# Substitutions in a nanobody against ribosomal protein bS18

The target was bacterial small ribosomal subunit protein bS18.

Target sequence: MARRRGKRRKVCYFTVNKIEKIDYKDVDLLKKFISERGKILPRRVTGTSAKYQRQLTKAIKRSRHVALLPYVKEQ

Starting nanobody, numbered sequentially along the chain: EVQLLESGGGLVQPGGSLRLSCAASGFISKYDQLSWVRQAPGKGPEWVSGITLRTGNTYYADSVKGRFTISRDNSKNTLYLQMNSLRAEDTAVYYCARNTGPFLFSLYYFDYRGQGTLVTVSS

The predicted pose of the binder on its target:
């Protein structure tokens, strides 16, 4: 079955899942917030609160610096 | 690989009830959400309900809130949807889906693995 699209209702993933600290080593979590091309998804798209967006961005950049996550793909 | 097998659909009169089941096998991350998604004939897919695997929180589309209840039996790795006060507009193929993305109430990043189960509500 192909992936399907519908209307969005935006709530902060970290608040709902009670994730208080975003660990740069938790690659399975961080990958959810990176596009197929490797860009960090902005809060207006995901509904992430400003507090968690700062932590998320910092964790992703740190994860890339230590080579746990790839950088943005070039075309 | 993850498999999701839906069952429990059928023909029911308006005001009736049905309970849908989804048997899940394979690896599902604690960071994922399991959801029920439906597709009525000639229409696009609609997210119906979801449950977060980390916290067990349940969520519902406004169109089904108060009538449908999502639940999960961890011992059987089974997701349920109890549908009460069914209406003609609930007629659709219902799919169990795994949401692997950051969008809790969206169809983006949904992974559909089953054939779905048909629910027909007609007088």
């Amino acid at each position: 079955m192909a992936r399907r699209r519908g209307k969005r209702r935006k709530v902060c993933y970290f608040t709902v899942n009670k994730i208080e600290k975003i660990d740069y080593k938790d690659v399975d979590l961080l990958k959810k917030f990176i596009s197929e091309r490797g860009k960090i998804l902005p809060r207006r798209v995901t509904g992430t609160s400003a507090k968690y967006q700062r932590q998320l961005t910092k964790a992703i950049k740190r994860s890339r610096h230590v080579a746990l996550l790839p950088y943005v793909k070039e075309q | 690989e993850v498999q999701l097998l839906e069952s429990g659909g059928g023909l029911v009169q308006p005001g009736g009830s049905l309970r849908l089941s989804c048997a899940a096998s394979g690896f599902i991350s604690k960071y994922d959400q399991l959801s029920w998604v439906r597709q009525a004939p000639g229409k696009g897919p609609e997210w119906v309900s979801g449950i977060t695997l980390r916290t067990g929180n349940t969520y519902y589309a406004d169109s089904v809130k108060g009538r449908f209840t999502i639940s999960r039996d961890n011992s059987k790795n089974t997701l349920y949807l109890q549908m009460n006060s069914l209406r003609a507009e609930d007629t659709a193929v219902y799919y169990c889906a795994r949401n692997t993305g950051p969008f809790l109430f969206s169809l983006y990043y949904f992974d559909y693995r089953g054939q779905g189960t048909l629910v027909t509500v007609s007088s």

All structures and binding outcomes here are computed predictions, with no measurements behind them.

## P102M and Y112V

With P102M and Y112V in CDR3, predicted binding was weaker than for the starting nanobody. Binder P102 had rested against target K32, F33 and T46, while binder Y112 had no consistent contact. The candidate could not be placed reliably, leaving the cause unclear.

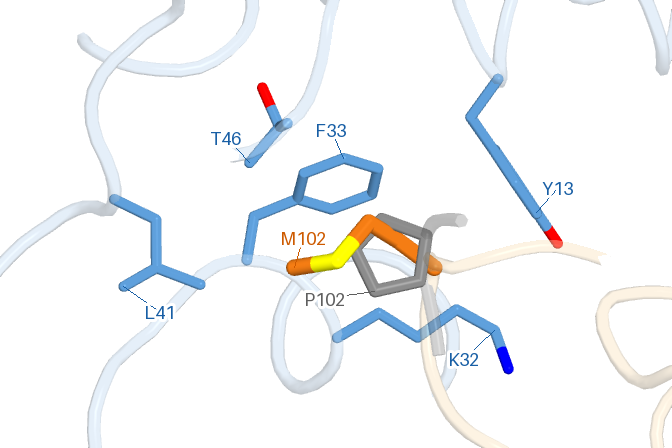
P102M near target K32, F33 and T46, with the old side chain gray, the new one orange and target residues blue. Throughout, dashed lines are the polar contacts of just the one model drawn; the text follows the consensus of the predictions, so the two can differ.

## Y31V, T52Q and R54S

Combining Y31V in CDR1 with T52Q and R54S in CDR2 gave a poorer predicted binder. Binder Y31 had lain against target I19, D26, L29 and K32, and binder R54 against target N17 and I19, whereas position 52 hardly touched. Shorter side chains at 31 and 54 plausibly sacrificed packing, but no dependable model emerged.

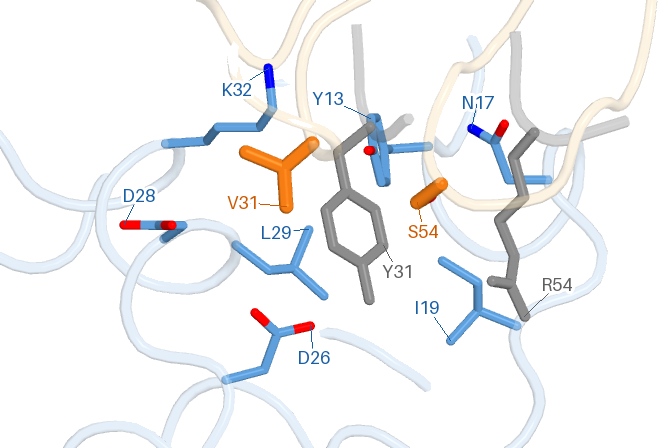
Y31V and R54S with target N17, I19, D26, L29 and K32.

## N57W and F105E

N57W and F105E left predicted binding about the same. In CDR2, tryptophan traded a hydrogen bond to the target V16 backbone for packing on that residue. Binder T55 picked up a bond to the same backbone, perhaps compensating. In CDR3, E105 only grazed target K7. The starting nanobody remained the working design.

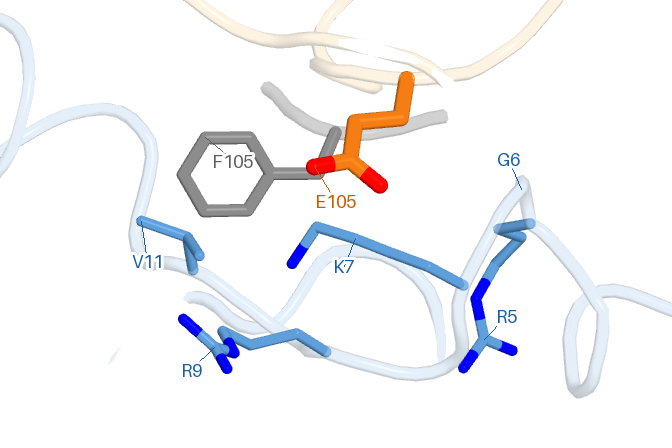
F105E near target R5, K7, R9 and V11.

## F105Y, Y108G and Y109Q

The CDR3 substitutions F105Y, Y108G and Y109Q ranked level with the working design and were not kept. Binder Y105 gained packing on target V11, position 109 lost a faint contact with target L41, and position 108 stayed unengaged. The two removed tyrosines apparently contributed little.

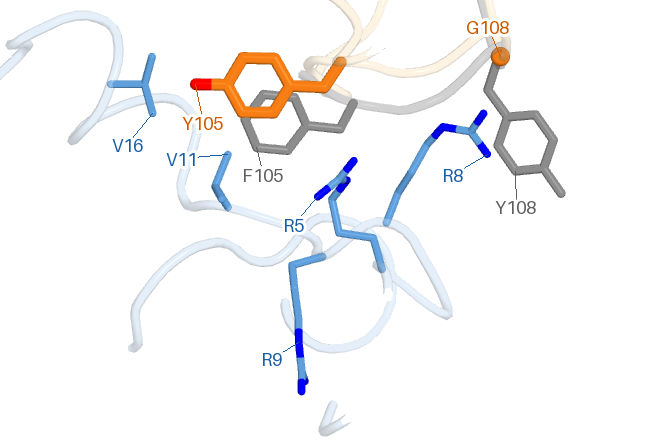
F105Y and Y108G with target R8, R9, V11 and V16.

## R54L and F103E

Predicted binding was stronger with R54L and F103E. Leucine kept the packing on target N17 and I19 but lost arginine's hydrogen bond to the N17 backbone. Position 103 exchanged packing on target V45 and T46 for a salt bridge with target K10. Both substitutions made the binder less positive, which may suit this basic target, although neither was tested alone. Both entered the working design.

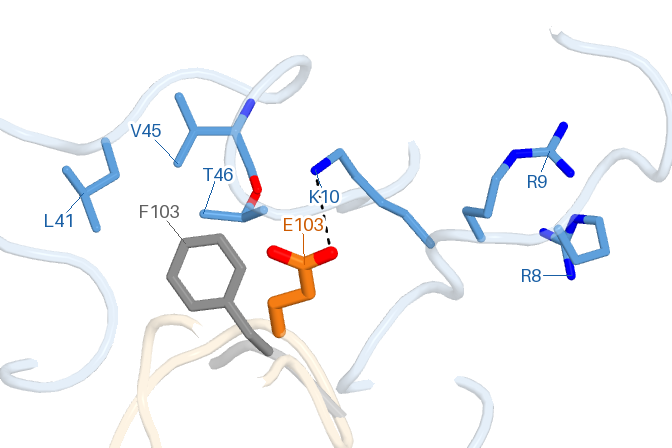
F103E with target K10, V45 and T46.

## Y31R and G101R

Y31R with G101R was expected to reduce affinity sharply. Binder Y31 had hydrogen-bonded to target D26 and packed on D28, L29 and K32, while binder G101 just reached target K32. No reliable complex was obtained, but two long, positive side chains near that lysine could cause crowding and repulsion.

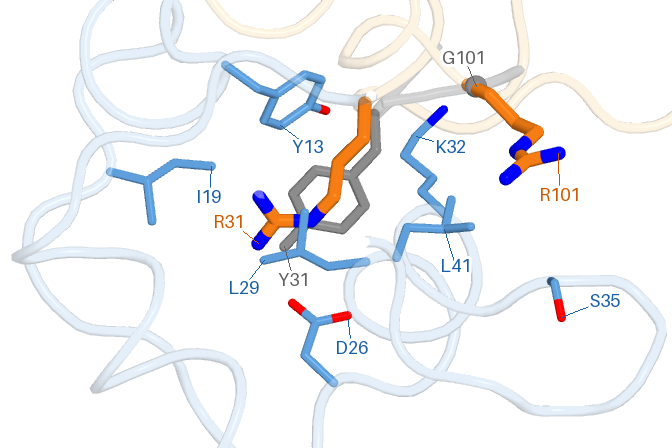
Y31R and G101R, laid onto the earlier design's pose, near target D26, L29 and K32.

## P102F and E103W

The candidate carrying P102F and E103W ranked lower. Binder F102 spread across target Y13, F33, L41, V45 and T46, and binder W103 hydrogen-bonded to the target V45 backbone. However, the salt bridge to target K10 disappeared, as did packing of binder L104 on target Y13. Those losses may have outweighed the added aromatic surface.

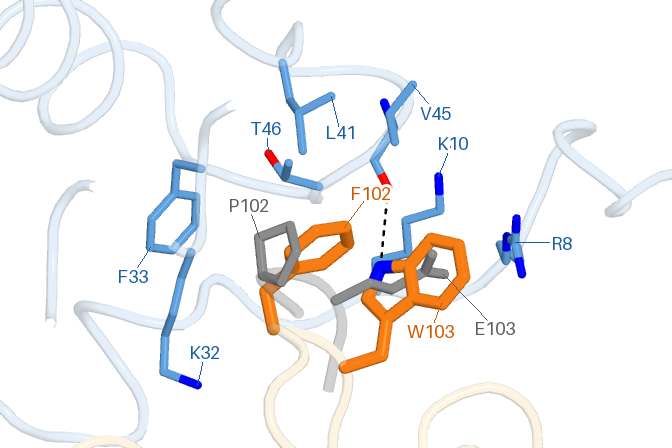
P102F and E103W with target K10, F33, L41, V45 and T46.

## Y31F and T52L

Y31F and T52L produced a better predicted binder, and both were carried forward. Without the hydroxyl, position 31 lost its hydrogen bond to target D26, but it kept its backbone bonds to target Y13 and K32, and its packing shifted from target K32 to I19. Binder S29 gained a hydrogen bond to target D28. Binder L52, like the threonine, only brushed target V16 and N17. The contacts suggested a better-seated CDR1, without isolating either substitution.

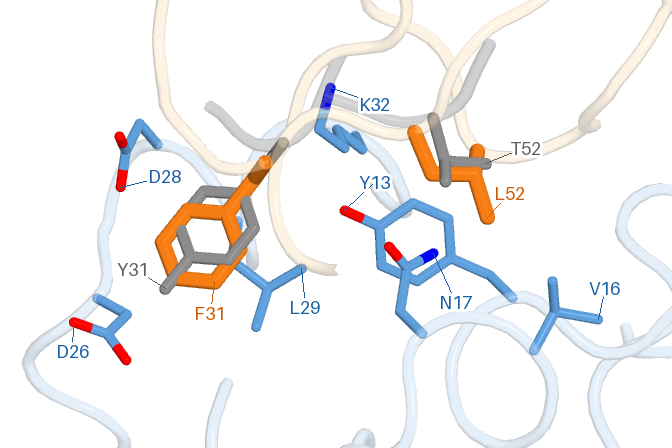
Y31F and T52L with target Y13, V16, N17, D26 and D28.

## T55I, N99G and P102Y

Together, T55I, N99G and P102Y were expected to enhance affinity. Binder Y102 gave up proline's contact with target K32, retained F33 and T46, and reached L41 and V45, a largely nonpolar patch suited to a ring. Binder I55 extended its packing from target N17 to K18, while binder L54 lost target N17. Position 99 stayed marginal. Their separate contributions were unresolved, and all three joined the working design.

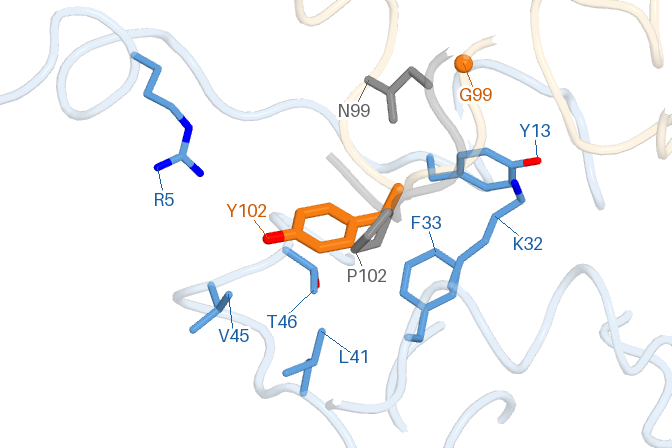
P102Y and N99G with target K32, F33, L41, V45 and T46.

## S29R, L52R and T100W

S29R, L52R and T100W made predicted binding far weaker. Binder S29 had hydrogen-bonded to target D28, the binder T100 backbone had bonded to target K32, and position 52 had skimmed the surface. Added bulk and positive charge may have disrupted this fit, but the modelled placement was too uncertain to tell.

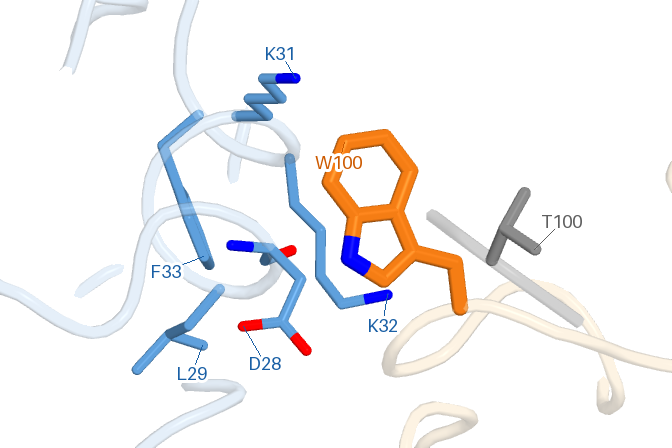
T100W, laid onto the earlier design's pose, near target K31, K32 and F33.

## F31Y and L54N

Introducing F31Y and L54N gave a much poorer predicted binder. Tyrosine regained its hydrogen bond to target D26, and asparagine bonded to the target N17 backbone instead of packing on I19. Meanwhile, binder S29 lost its bond to target D28, and binder I55 its packing on target K18. Polar groups must shed water to pair up, so the new bonds may not have repaid these losses.

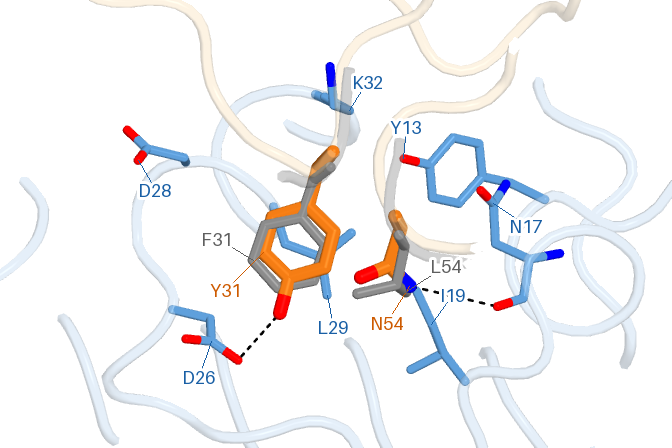
F31Y and L54N with target N17, I19, D26 and D28.

## S29G and L52K

With S29G and L52K, the candidate ranked far lower. Glycine removed the serine side chain that had engaged target D28, and lysine put a charge where leucine had lightly met target V16 and N17. Either could have been costly, and no trustworthy structure was available to distinguish them.

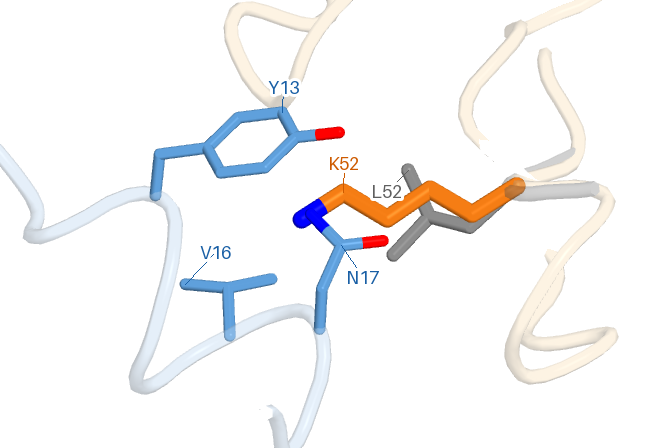
L52K, laid onto the earlier design's pose, near target Y13, V16 and N17.

## F31R and G101F

Predicted affinity fell steeply with F31R and G101F. Binder F31 had covered target I19, D26, D28 and L29, while binder G101 lay at the edge of target Y13 and K32. The new contacts were uncertain. As with Y31R and G101R, losing the ring at 31 could not be separated from filling the space beside glycine.

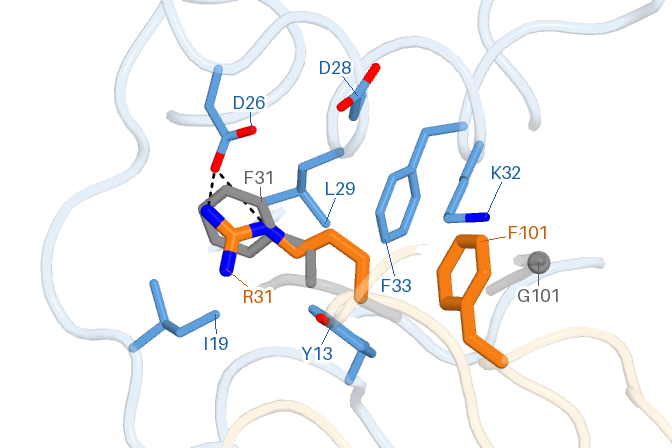
F31R and G101F with target Y13, I19, L29 and K32.

## S29N and I55Y

S29N plus I55Y was expected to reduce affinity greatly. Asparagine preserved the hydrogen bond to target D28, but tyrosine scarcely met target N17 and K18, where isoleucine had packed. Binder F31 also lost target I19. New packing of binder L52 on target V16 and N17 apparently did not compensate.

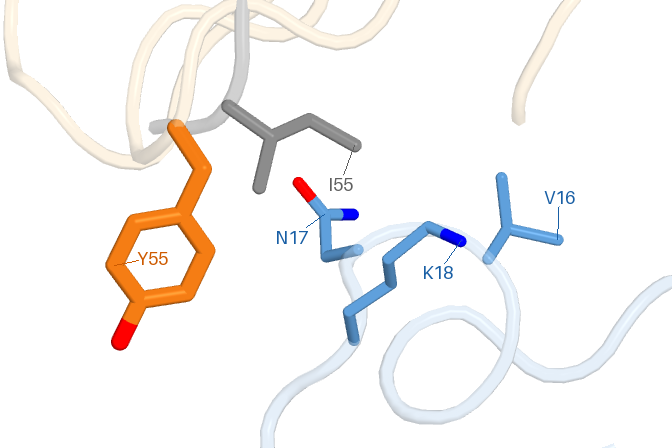
I55Y beside target V16, N17 and K18.

## L52N, N57R and T100Q

Much weaker predicted binding followed L52N, N57R and T100Q. Binder N52 gained a hydrogen bond to target N17, position 57 stayed unengaged, and binder Q100 kept the backbone bond to target K32. Binder L54 regained target N17, while binder I55 lost target K18. These modest shifts did not explain so large a drop.

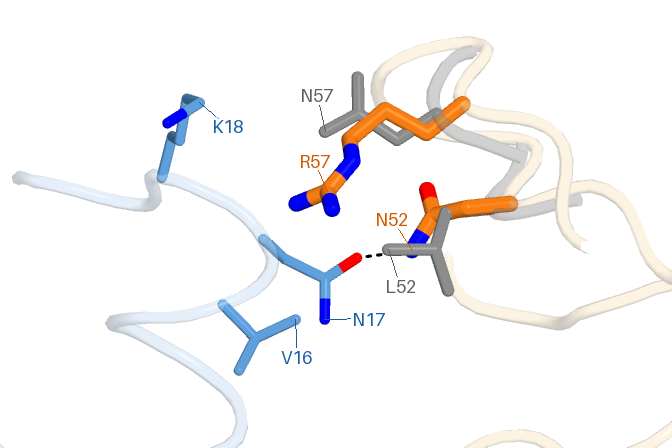
L52N and N57R with target V16, N17 and K18.

## S29E, F31Y and I55Y

The combination of S29E, F31Y and I55Y ranked far below the working design. Glutamate replaced a hydrogen bond to target D28 with a nearby like charge, probably a repulsive one. Binder Y31 bonded to target D26 but left I19, and binder Y55 packed only on target K18. The salt bridge between binder D32 and target K32 also vanished. Added CDR2 contacts with target V16 and N17 seemingly fell short of offsetting this.

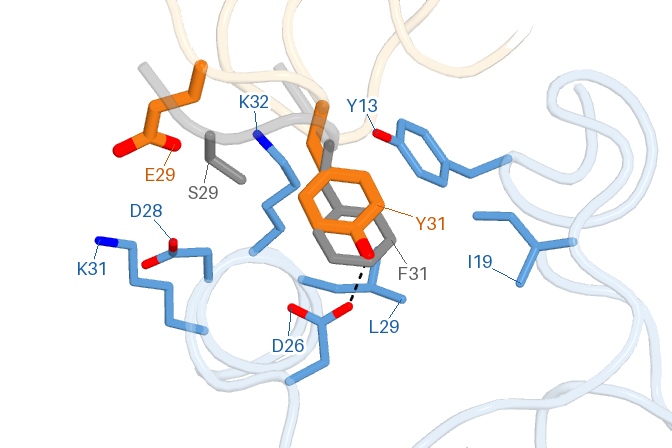
F31Y and S29E with target I19, D26, D28 and K32.

## The final design

The best design was the one reached with T55I, N99G and P102Y, which also carried R54L, F103E, Y31F and T52L. Its predicted binding was far stronger than that of the starting nanobody, and its interface was modelled with moderate confidence.

Final sequence: EVQLLESGGGLVQPGGSLRLSCAASGFISKFDQLSWVRQAPGKGPEWVSGILLLIGNTYYADSVKGRFTISRDNSKNTLYLQMNSLRAEDTAVYYCARGTGYELFSLYYFDYRGQGTLVTVSS

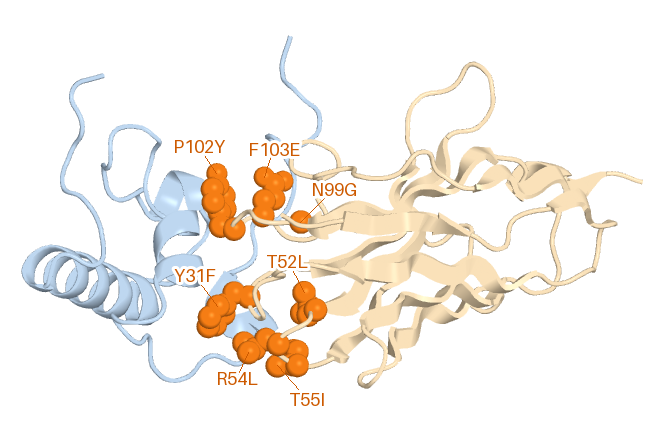
The final complex, with the target pale blue, the binder pale orange and side chains that differ from the start as orange spheres.

## What the predictions favored

In CDR1, the predictions favored phenylalanine at 31 against target I19, D26, D28 and L29, flanked by serine at 29 bonding to target D28 and aspartate at 32 pairing with target K32. In CDR2, they favored aliphatic side chains, with leucine at 54 on target I19 and isoleucine at 55 on target N17 and K18.

In CDR3, tyrosine at 102 covered target F33, L41, V45 and T46, leucine at 104 lay on target Y13 and V16, and the backbone at 100 bonded to target K32. A ring at 102 was no guarantee, since P102F with E103W ranked lower. Glutamate at 103 was retained, although its salt bridge was not among the final contacts.

The changes to avoid, all judged in combination with others, were positive charge at binder positions 31 or 52, negative charge facing target D28, bulk at binder G101, and tyrosine at binder position 55. Overall, the predictions tended to favor well-fitted nonpolar packing over extra hydrogen bonds.